User: The target is a bacterial dockerin domain-containing protein: MFVVNGNTGAGDRLDILEIALTTTVSGTVTLGDFVGDVTAVPVVLEVRNPGEPTPIETYVVRLNSTGGYEFTTSLQGTYDIAAKASHWLRQIIPNVTLAGAPVNLNFTLINGDVNGDNEVSLGDFAALVAAFGTAPGDGGWNPNADLDGDEEVGLSDFGILVRSFGLQGDE
The starting minibinder is: QKEEDRKIAKAIIREMLKLMKEKMKEMLKKKGKSEEELEEMEKVFEEEAEEFMKKLTDDDLEEFLKLIQ

The two are predicted to dock like this:
């Protein structure tokens, strides 16, 4: 979208103003294996040049109660869009065109990344073991080990780790 | 790496799983769960632990040793 200024010193003619077009990116982020309050989980969205791991723009969004999000960007072109939340693996949707028209992107994030290294491995198991049996306020409590968000580190969290074990997030 | 090192890693992991199971049982007792409920949850835990052990590769076990050294 661009602004047209139809008034110049020479009368009513079309002037094309080059302005930064904005694109609204919206959709859902589904936080896998989570029964907690999705509105309390910040999601980091990155706009990256295709195939590159370093973001050129970063947005931290709050989900609504159904996992909905949005952000606006003035970038124009083709980009990769990444989504990451604390103990979920990163997902990248590649080759997204940002050209002013609304864009709908839906992410489904895989749970189990307890230590934040973007894979589910024995490092995450060790962190889960260290926090096992705790609740908020206990010594050893680690909110990133409470994978399903029920405010207790227990069997349900171990089950999530087992199901996701060996998976690696996008880079 | 040697087969002996991988056996040691597995043994450590099994001990960690045993400790987790005992902690789970303590938590359930504190919540007033019945002996039947404890037995049911112990079975579920053992099934998850068996599935977990099946997923461990030689590489996982060798990386684990580096983590705990």
């Amino acid at each position: 979208m661009f602004v047209v200024n139809g008034n110049t010193g020479a009368g009513d003619r079309l002037d094309i103003l080059e302005i930064a077009l904005t694109t609204t990116v919206s959709g859902t982020v589904t936080l896998g294996d989570f029964v907690g309050d999705v509105t309390a989980v910040p999601v980091v969205l990155e706009v990256r040049n295709p195939g590159e791991p370093t973001p050129i723009e970063t947005y931290v969004v709050r989900l609504n109660s159904t996992g909905g999000y949005e952000f606006t960007t003035s970038l124009q072109g083709t980009y990769d869009i990444a989504a990451k939340a604390s103990h979920w693996l990163r997902q990248i949707i590649p080759n997204v065109t940002l050209a002013g028209a609304p864009v709908n992107l839906n992410f489904t994030l895989i749970n189990g990344d307890v230590n934040g290294d973007n894979e589910v491995s024995l490092g995450d198991f060790a962190a889960l073991v260290a926090a096992f049996g705790t609740a908020p306020g206990d010594g050893g409590w680690n909110p990133n080990a409470d994978l399903d968000g029920d405010e207790e580190v227990g069997l349900s969290d171990f089950g999530i780790l087992v199901r996701s074990f060996g998976l690696q997030g996008d880079e | 790496q040697k087969e002996e090192d991988r056996k040691i890693a597995k043994a450590i992991i099994r001990e960690m799983l045993k400790l987790m199971k005992e902690k789970m049982k303590e938590m359930l007792k504190k919540k007033g769960k019945s002996e039947e409920e404890l037995e049911e949850m112990e079975k579920v835990f053992e099934e998850e632990a068996e599935e977990f052990m099946k997923k461990l590769t030689d590489d996982d076990l060798e990386e684990f040793l580096k983590l705990i050294q």
How does it sit?

Expert: Its three helices cover a largely hydrophobic patch. Residues numbered above 100 here are the target's; the rest are the binder's. M20 reaches F125, V129, F132 and F158, while F45 and F52 also meet F158. At the edges, K31 forms a salt bridge with E152, and K55 hydrogen-bonds to the backbone of V162 and R163. All structures and binding outcomes here are computed, not measured.

User: Would K31E/L67I outcompete the starting design?

Expert: No, it is predicted to lose badly. E31 replaces the salt bridge with a like charge beside E152, a probable penalty. I67 settles against G123, which L67 only grazes.

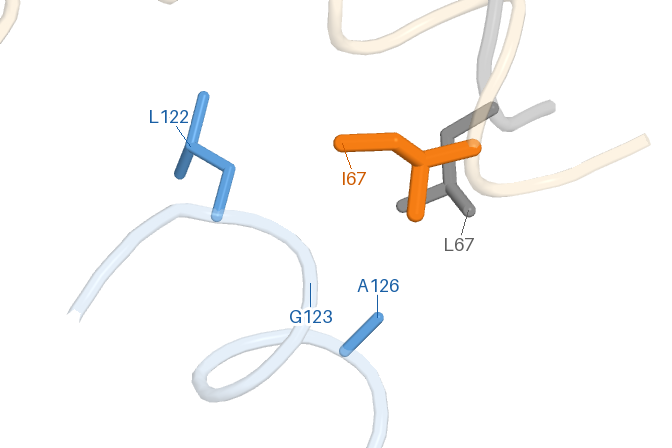
L67I near L122, G123 and A126, with old side chains gray, new ones orange and target residues blue. Each close-up shows one of several predicted models, with close polar atoms joined by dashes; the description keeps to bonds found in a majority of the models.

User: Which way does M16I/A49G/F64V shift affinity?

Expert: Upward, in the prediction, so this becomes the parent sequence. I16 keeps methionine's contacts with F125 and V129, G49 remains marginal, and the smaller V64 nearly leaves L122. E63 picks up L122 and E48 gains G159, while I13 loses its contacts and F52 loses L122. These exchanges don't clearly explain the gain.

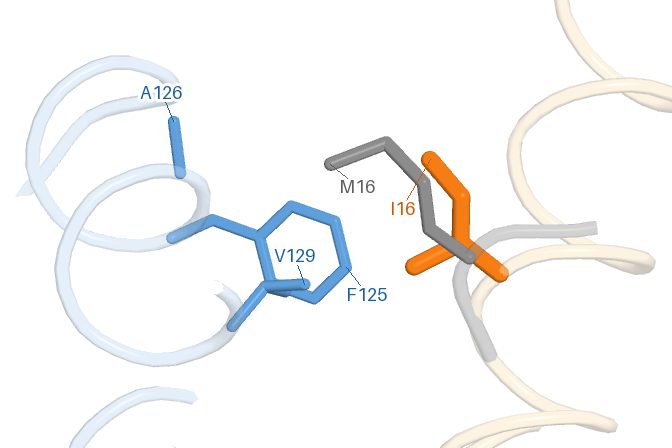
M16I beside F125, A126 and V129.

User: Would K31E/M41V strengthen the grip?

Expert: No, predicted binding weakens. Position 41 only brushes L155 either way, so repulsion between E31 and E152 is the likelier cause.

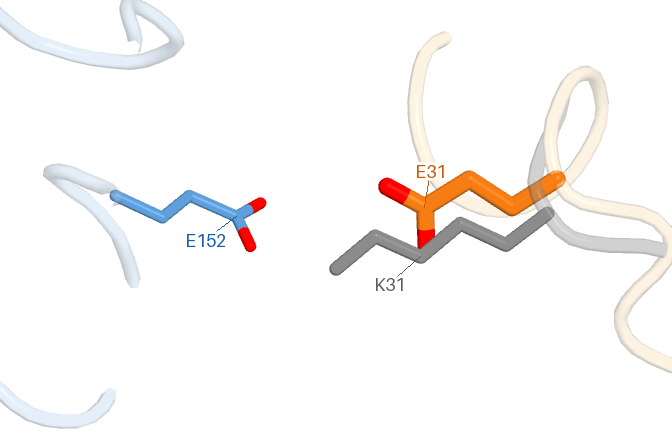
K31E beside E152.

User: Would L17H/K31V/E48L/F52W beat the parent sequence?

Expert: No, it is expected to fall far behind. L48 adds contacts with L155 and V162, but the more polar H17 loses F125, V31 cannot pair with E152, and W52 trades F158 and L161 for L122. Those losses may outweigh the added packing.

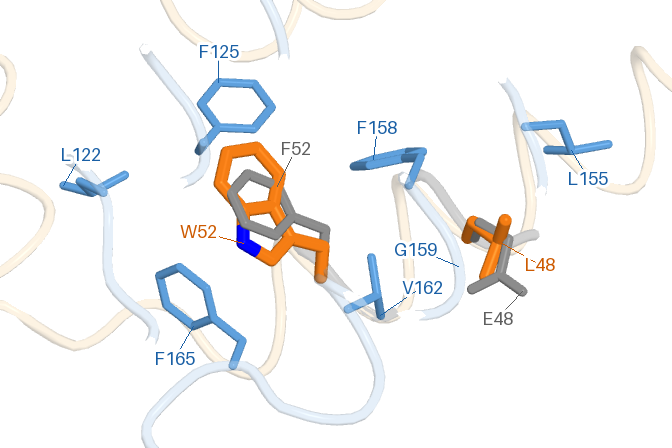
F52W and E48L among L122, F125, L155, F158, V162 and F165.

User: Where does M41R/E48Y take affinity?

Expert: Predicted affinity rises, and both substitutions enter the parent sequence. On helix 2, R41 now rests against L155, and Y48 adds L155 to its contacts with F158 and G159, though F52 loses F158. An aromatic ring plausibly suits this nonpolar surface better than a carboxylate, but the pair shares the credit.

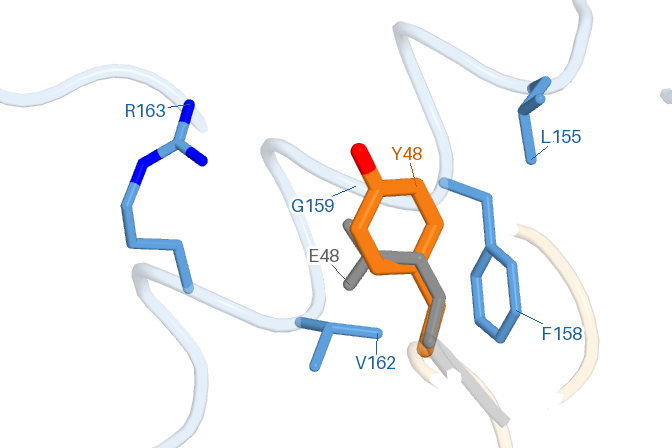
E48Y near L155, F158, G159, V162 and R163.

User: Does L17K/K31Q/E63P tighten the hold?

Expert: No, the prediction is far poorer, with no reliable binding pose. Lysine would bring charge against F125 and F158, glutamine gives up the salt bridge, and proline could distort helix 3 beside L122.

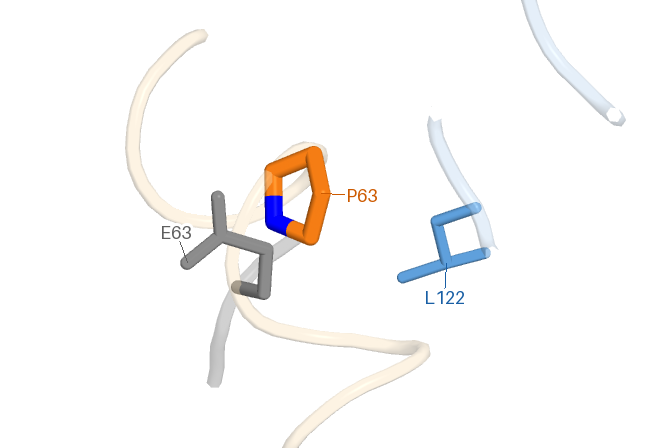
E63P near L122, with the variant overlaid on the earlier pose.

User: Could K23F/F52M/K55G outcompete the parent sequence?

Expert: No, it is predicted to lose heavily, and its placement is uncertain. K23 normally lies against F132 and G133, and F52 against F125, V162 and F165. Losing that ring could loosen the packing, while glycine cannot supply K55's hydrogen bonds.

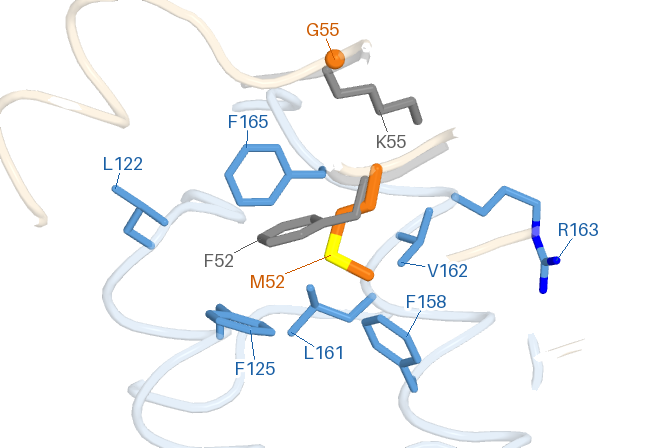
F52M and K55G near F125, V162, R163 and F165, overlaid on the earlier pose.

User: Which direction for K23I/V44I/L67M?

Expert: Sharply down in predicted affinity, without a dependable pose. V44I adds a little bulk at L155, and L67 has no stable contact to lose. K23 changes again, hinting that its long, flexible chain suits the F132–G133 loop.

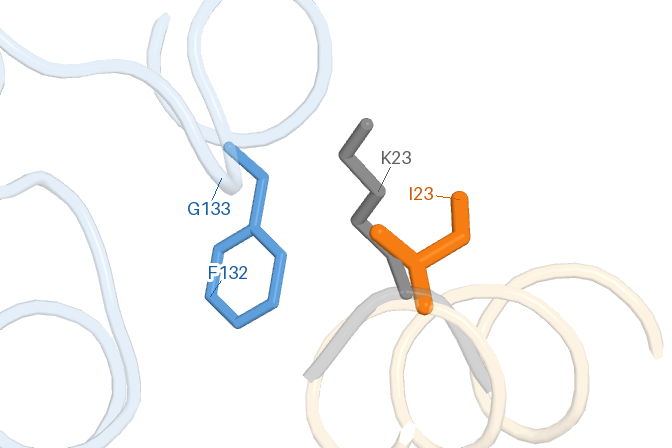
K23I by F132 and G133, overlaid on the earlier pose.

User: Would K23I/M24L/K25R/K66R improve the grip?

Expert: No, modelled binding is much weaker, and the pose is unresolved. M24 normally touches F132 and L155, whereas K25 and K66 lie off the interface. The recurring K23 substitution is a suspect, though never isolated.

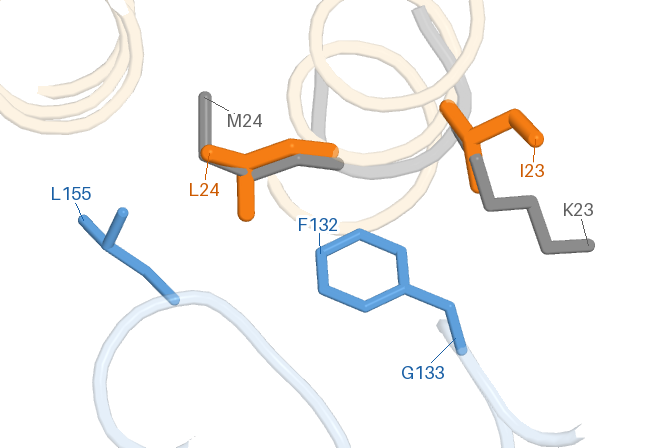
K23I and M24L by F132, G133 and L155, overlaid on the earlier pose.

User: Would I16V/F45I/G49D win against the parent sequence?

Expert: No, it plausibly loses. V16 still meets F125 and V129, and I45 still meets L155 and F158, so the contacts alone don't explain it. Smaller side chains may fill the space less well, and D49 puts charge near F158.

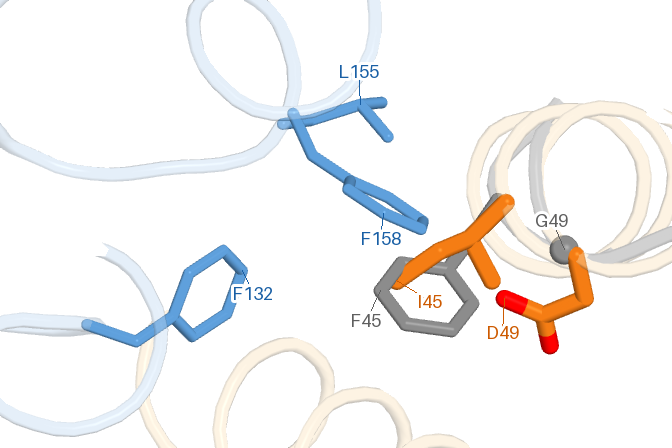
F45I and G49D near F132, L155 and F158.

User: How does K31R/F45L/E51F/K55Y move affinity?

Expert: The predictions show a steep drop. R31 preserves the salt bridge, but L45 loses F158, F51 scarcely reaches V162, and Y55 gives up both the backbone hydrogen bonds and F165. The trouble probably lies in these helix 2 losses.

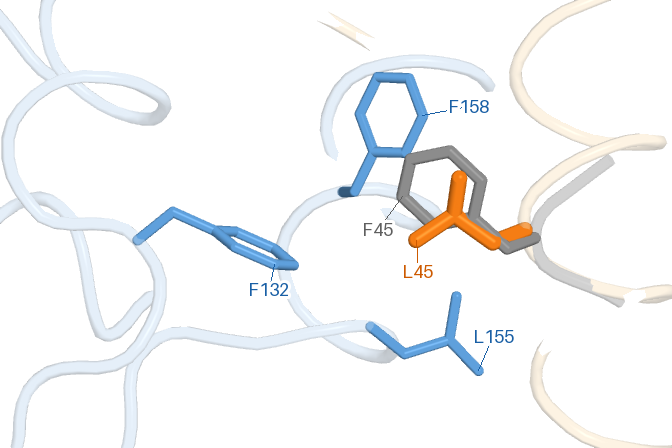
F45L near F132, L155 and F158.

User: Would L19M/M24L/K30R/L67M strengthen binding?

Expert: Yes, in the model it does, making this the parent sequence. M19 and M67 gain light touches on V129 and A126, L24 keeps L155 but releases F132, and R30 makes no lasting contact. Such small changes leave the gain unexplained, but M24L and L67M, both seen in earlier losses, can evidently be tolerated.

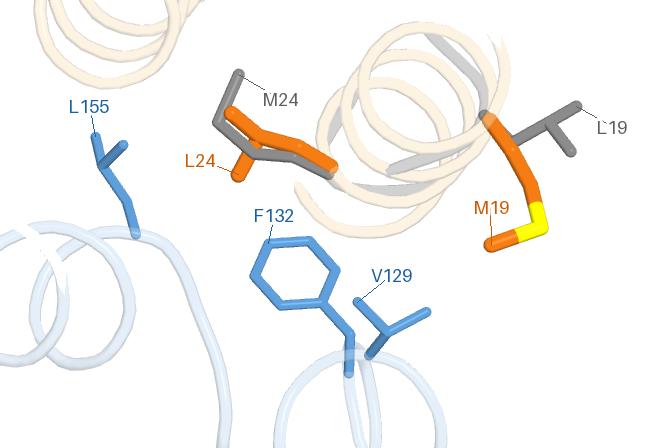
M24L and L19M near V129, F132 and L155.

User: Would M19S/L24I/R41S outcompete that design?

Expert: No, it is expected to lose. I24 regains F132, but the short, polar serines leave V129 and nearly leave L155. Reach at the rim may matter more than the recovered contact.

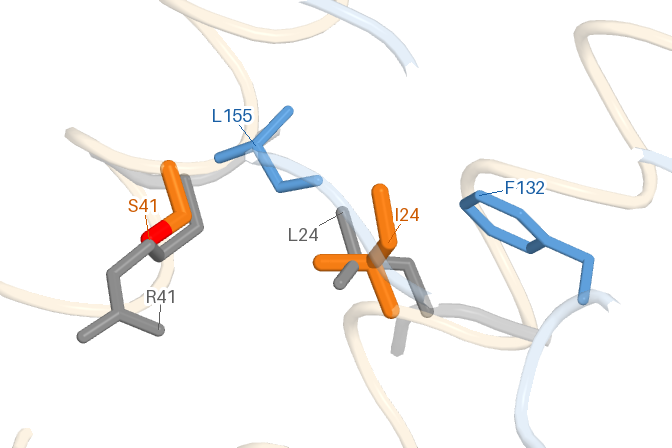
L24I and R41S by F132 and L155.

User: What happens to affinity with M20F/G49L/D60L?

Expert: It is predicted to fall a long way, with no trustworthy pose. A rigid ring may not fit where M20 threads among three phenylalanines and V129. L49 also adds bulk near F158, and L60 alters a contact with L122 and F165.

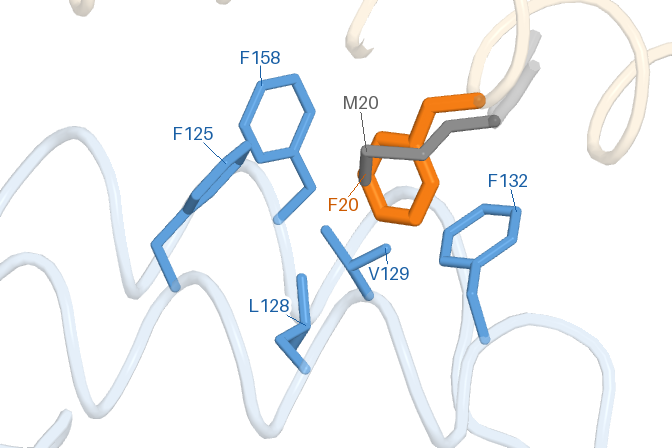
M20F among F125, L128, V129, F132 and F158, overlaid on the earlier pose.

User: Does M27L/K31E/E51Y firm up the grip?

Expert: No, the predicted grip is far weaker. All three positions lose steady contact: 27 with G133 and E152, 31 with E152, and 51 with V162. The binder appears to shift, perhaps partly because E31 and E152 repel.

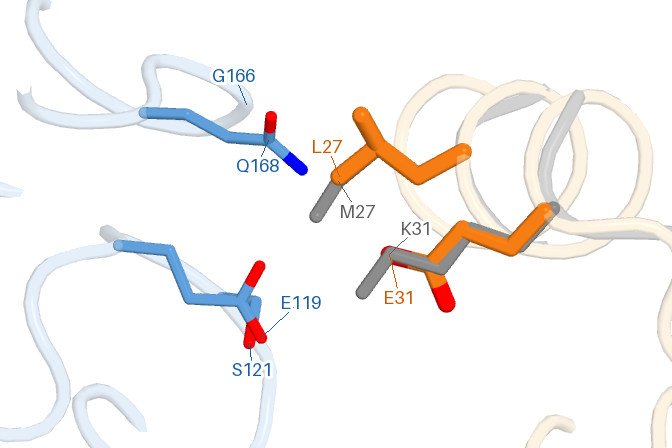
M27L and K31E with E119, S121, G166 and Q168, the old binder overlaid on the new pose.

User: Can M20E/K31M/K55G/V64K beat the parent sequence?

Expert: No, it trails badly in the prediction and finds no convincing pose. E20 and K64 would put charges against the hydrophobic centre and L122, while M31 and G55 remove both polar anchors.

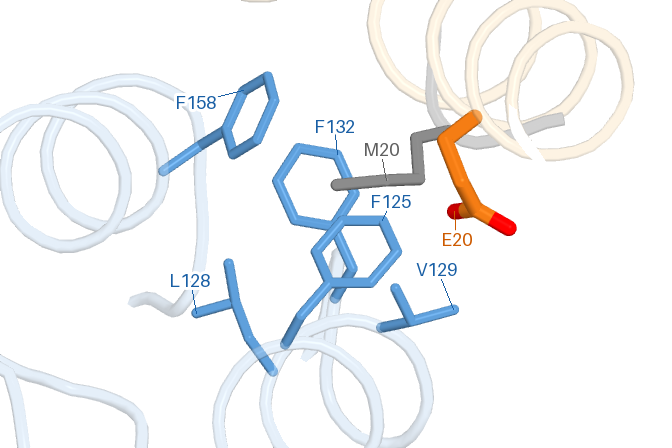
M20E among F125, L128, V129, F132 and F158, overlaid on the earlier pose.

User: Which way does V44M/F45W/F52L push affinity?

Expert: Downward, by prediction. M44 keeps L155, W45 adds F132 and L52 adds F158, yet M20 loses F158. The bulky tryptophan may disturb the central packing, so extra contacts need not mean a better fit.

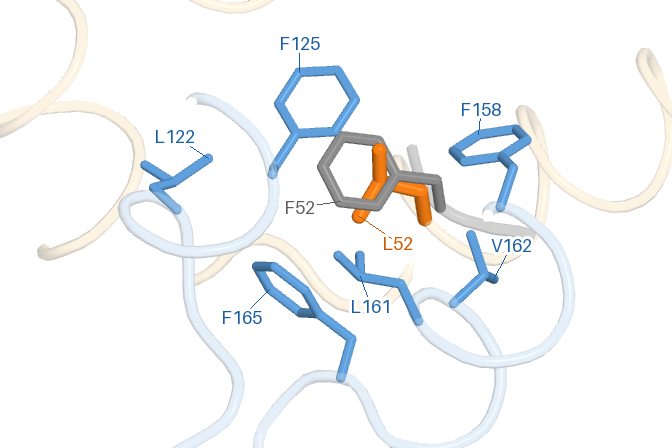
F52L among L122, F125, F158, L161, V162 and F165.

User: Which design comes out best, and what does this target want?

Expert: The best combines the steps M16I/A49G/F64V, M41R/E48Y and L19M/M24L/K30R/L67M. It has a confidently modelled interface and is predicted to bind far better than the start.
Its sequence is: QKEEDRKIAKAIIREILKMMKEKLKEMLKRKGKSEEELEEREKVFEEYGEEFMKKLTDDDLEEVLKMIQ

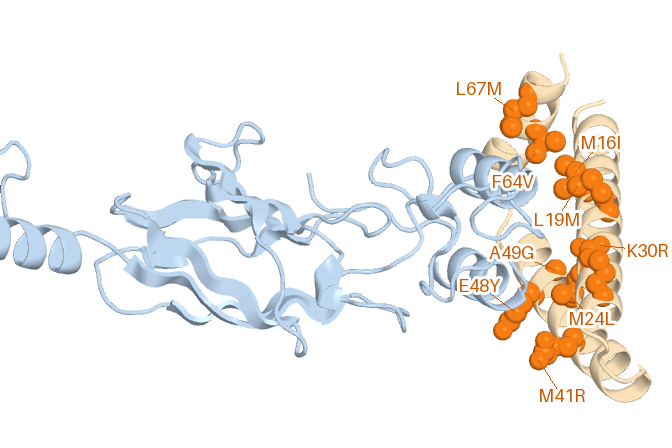
The final complex, with the target pale blue, the binder pale orange and side chains that differ from the start as orange spheres.

The predictions favor a closely fitted hydrophobic centre: aliphatic I16 and L17 on F125, flexible M20 among the target's rings, F45 on L155 and F158, and F52 on F125, V162 and F165. Around L155, they favor L24, a long side chain at 41 and an aromatic one at 48.

At the edges, they favor keeping K23 against F132, a positive charge at 31 facing E152, and K55 for the backbone of V162 and R163. They disfavor acid at 31, polar or charged residues at 17 and 20, and resizing 20, 45 or 52. Since every step combines substitutions, each single-position preference remains an inference.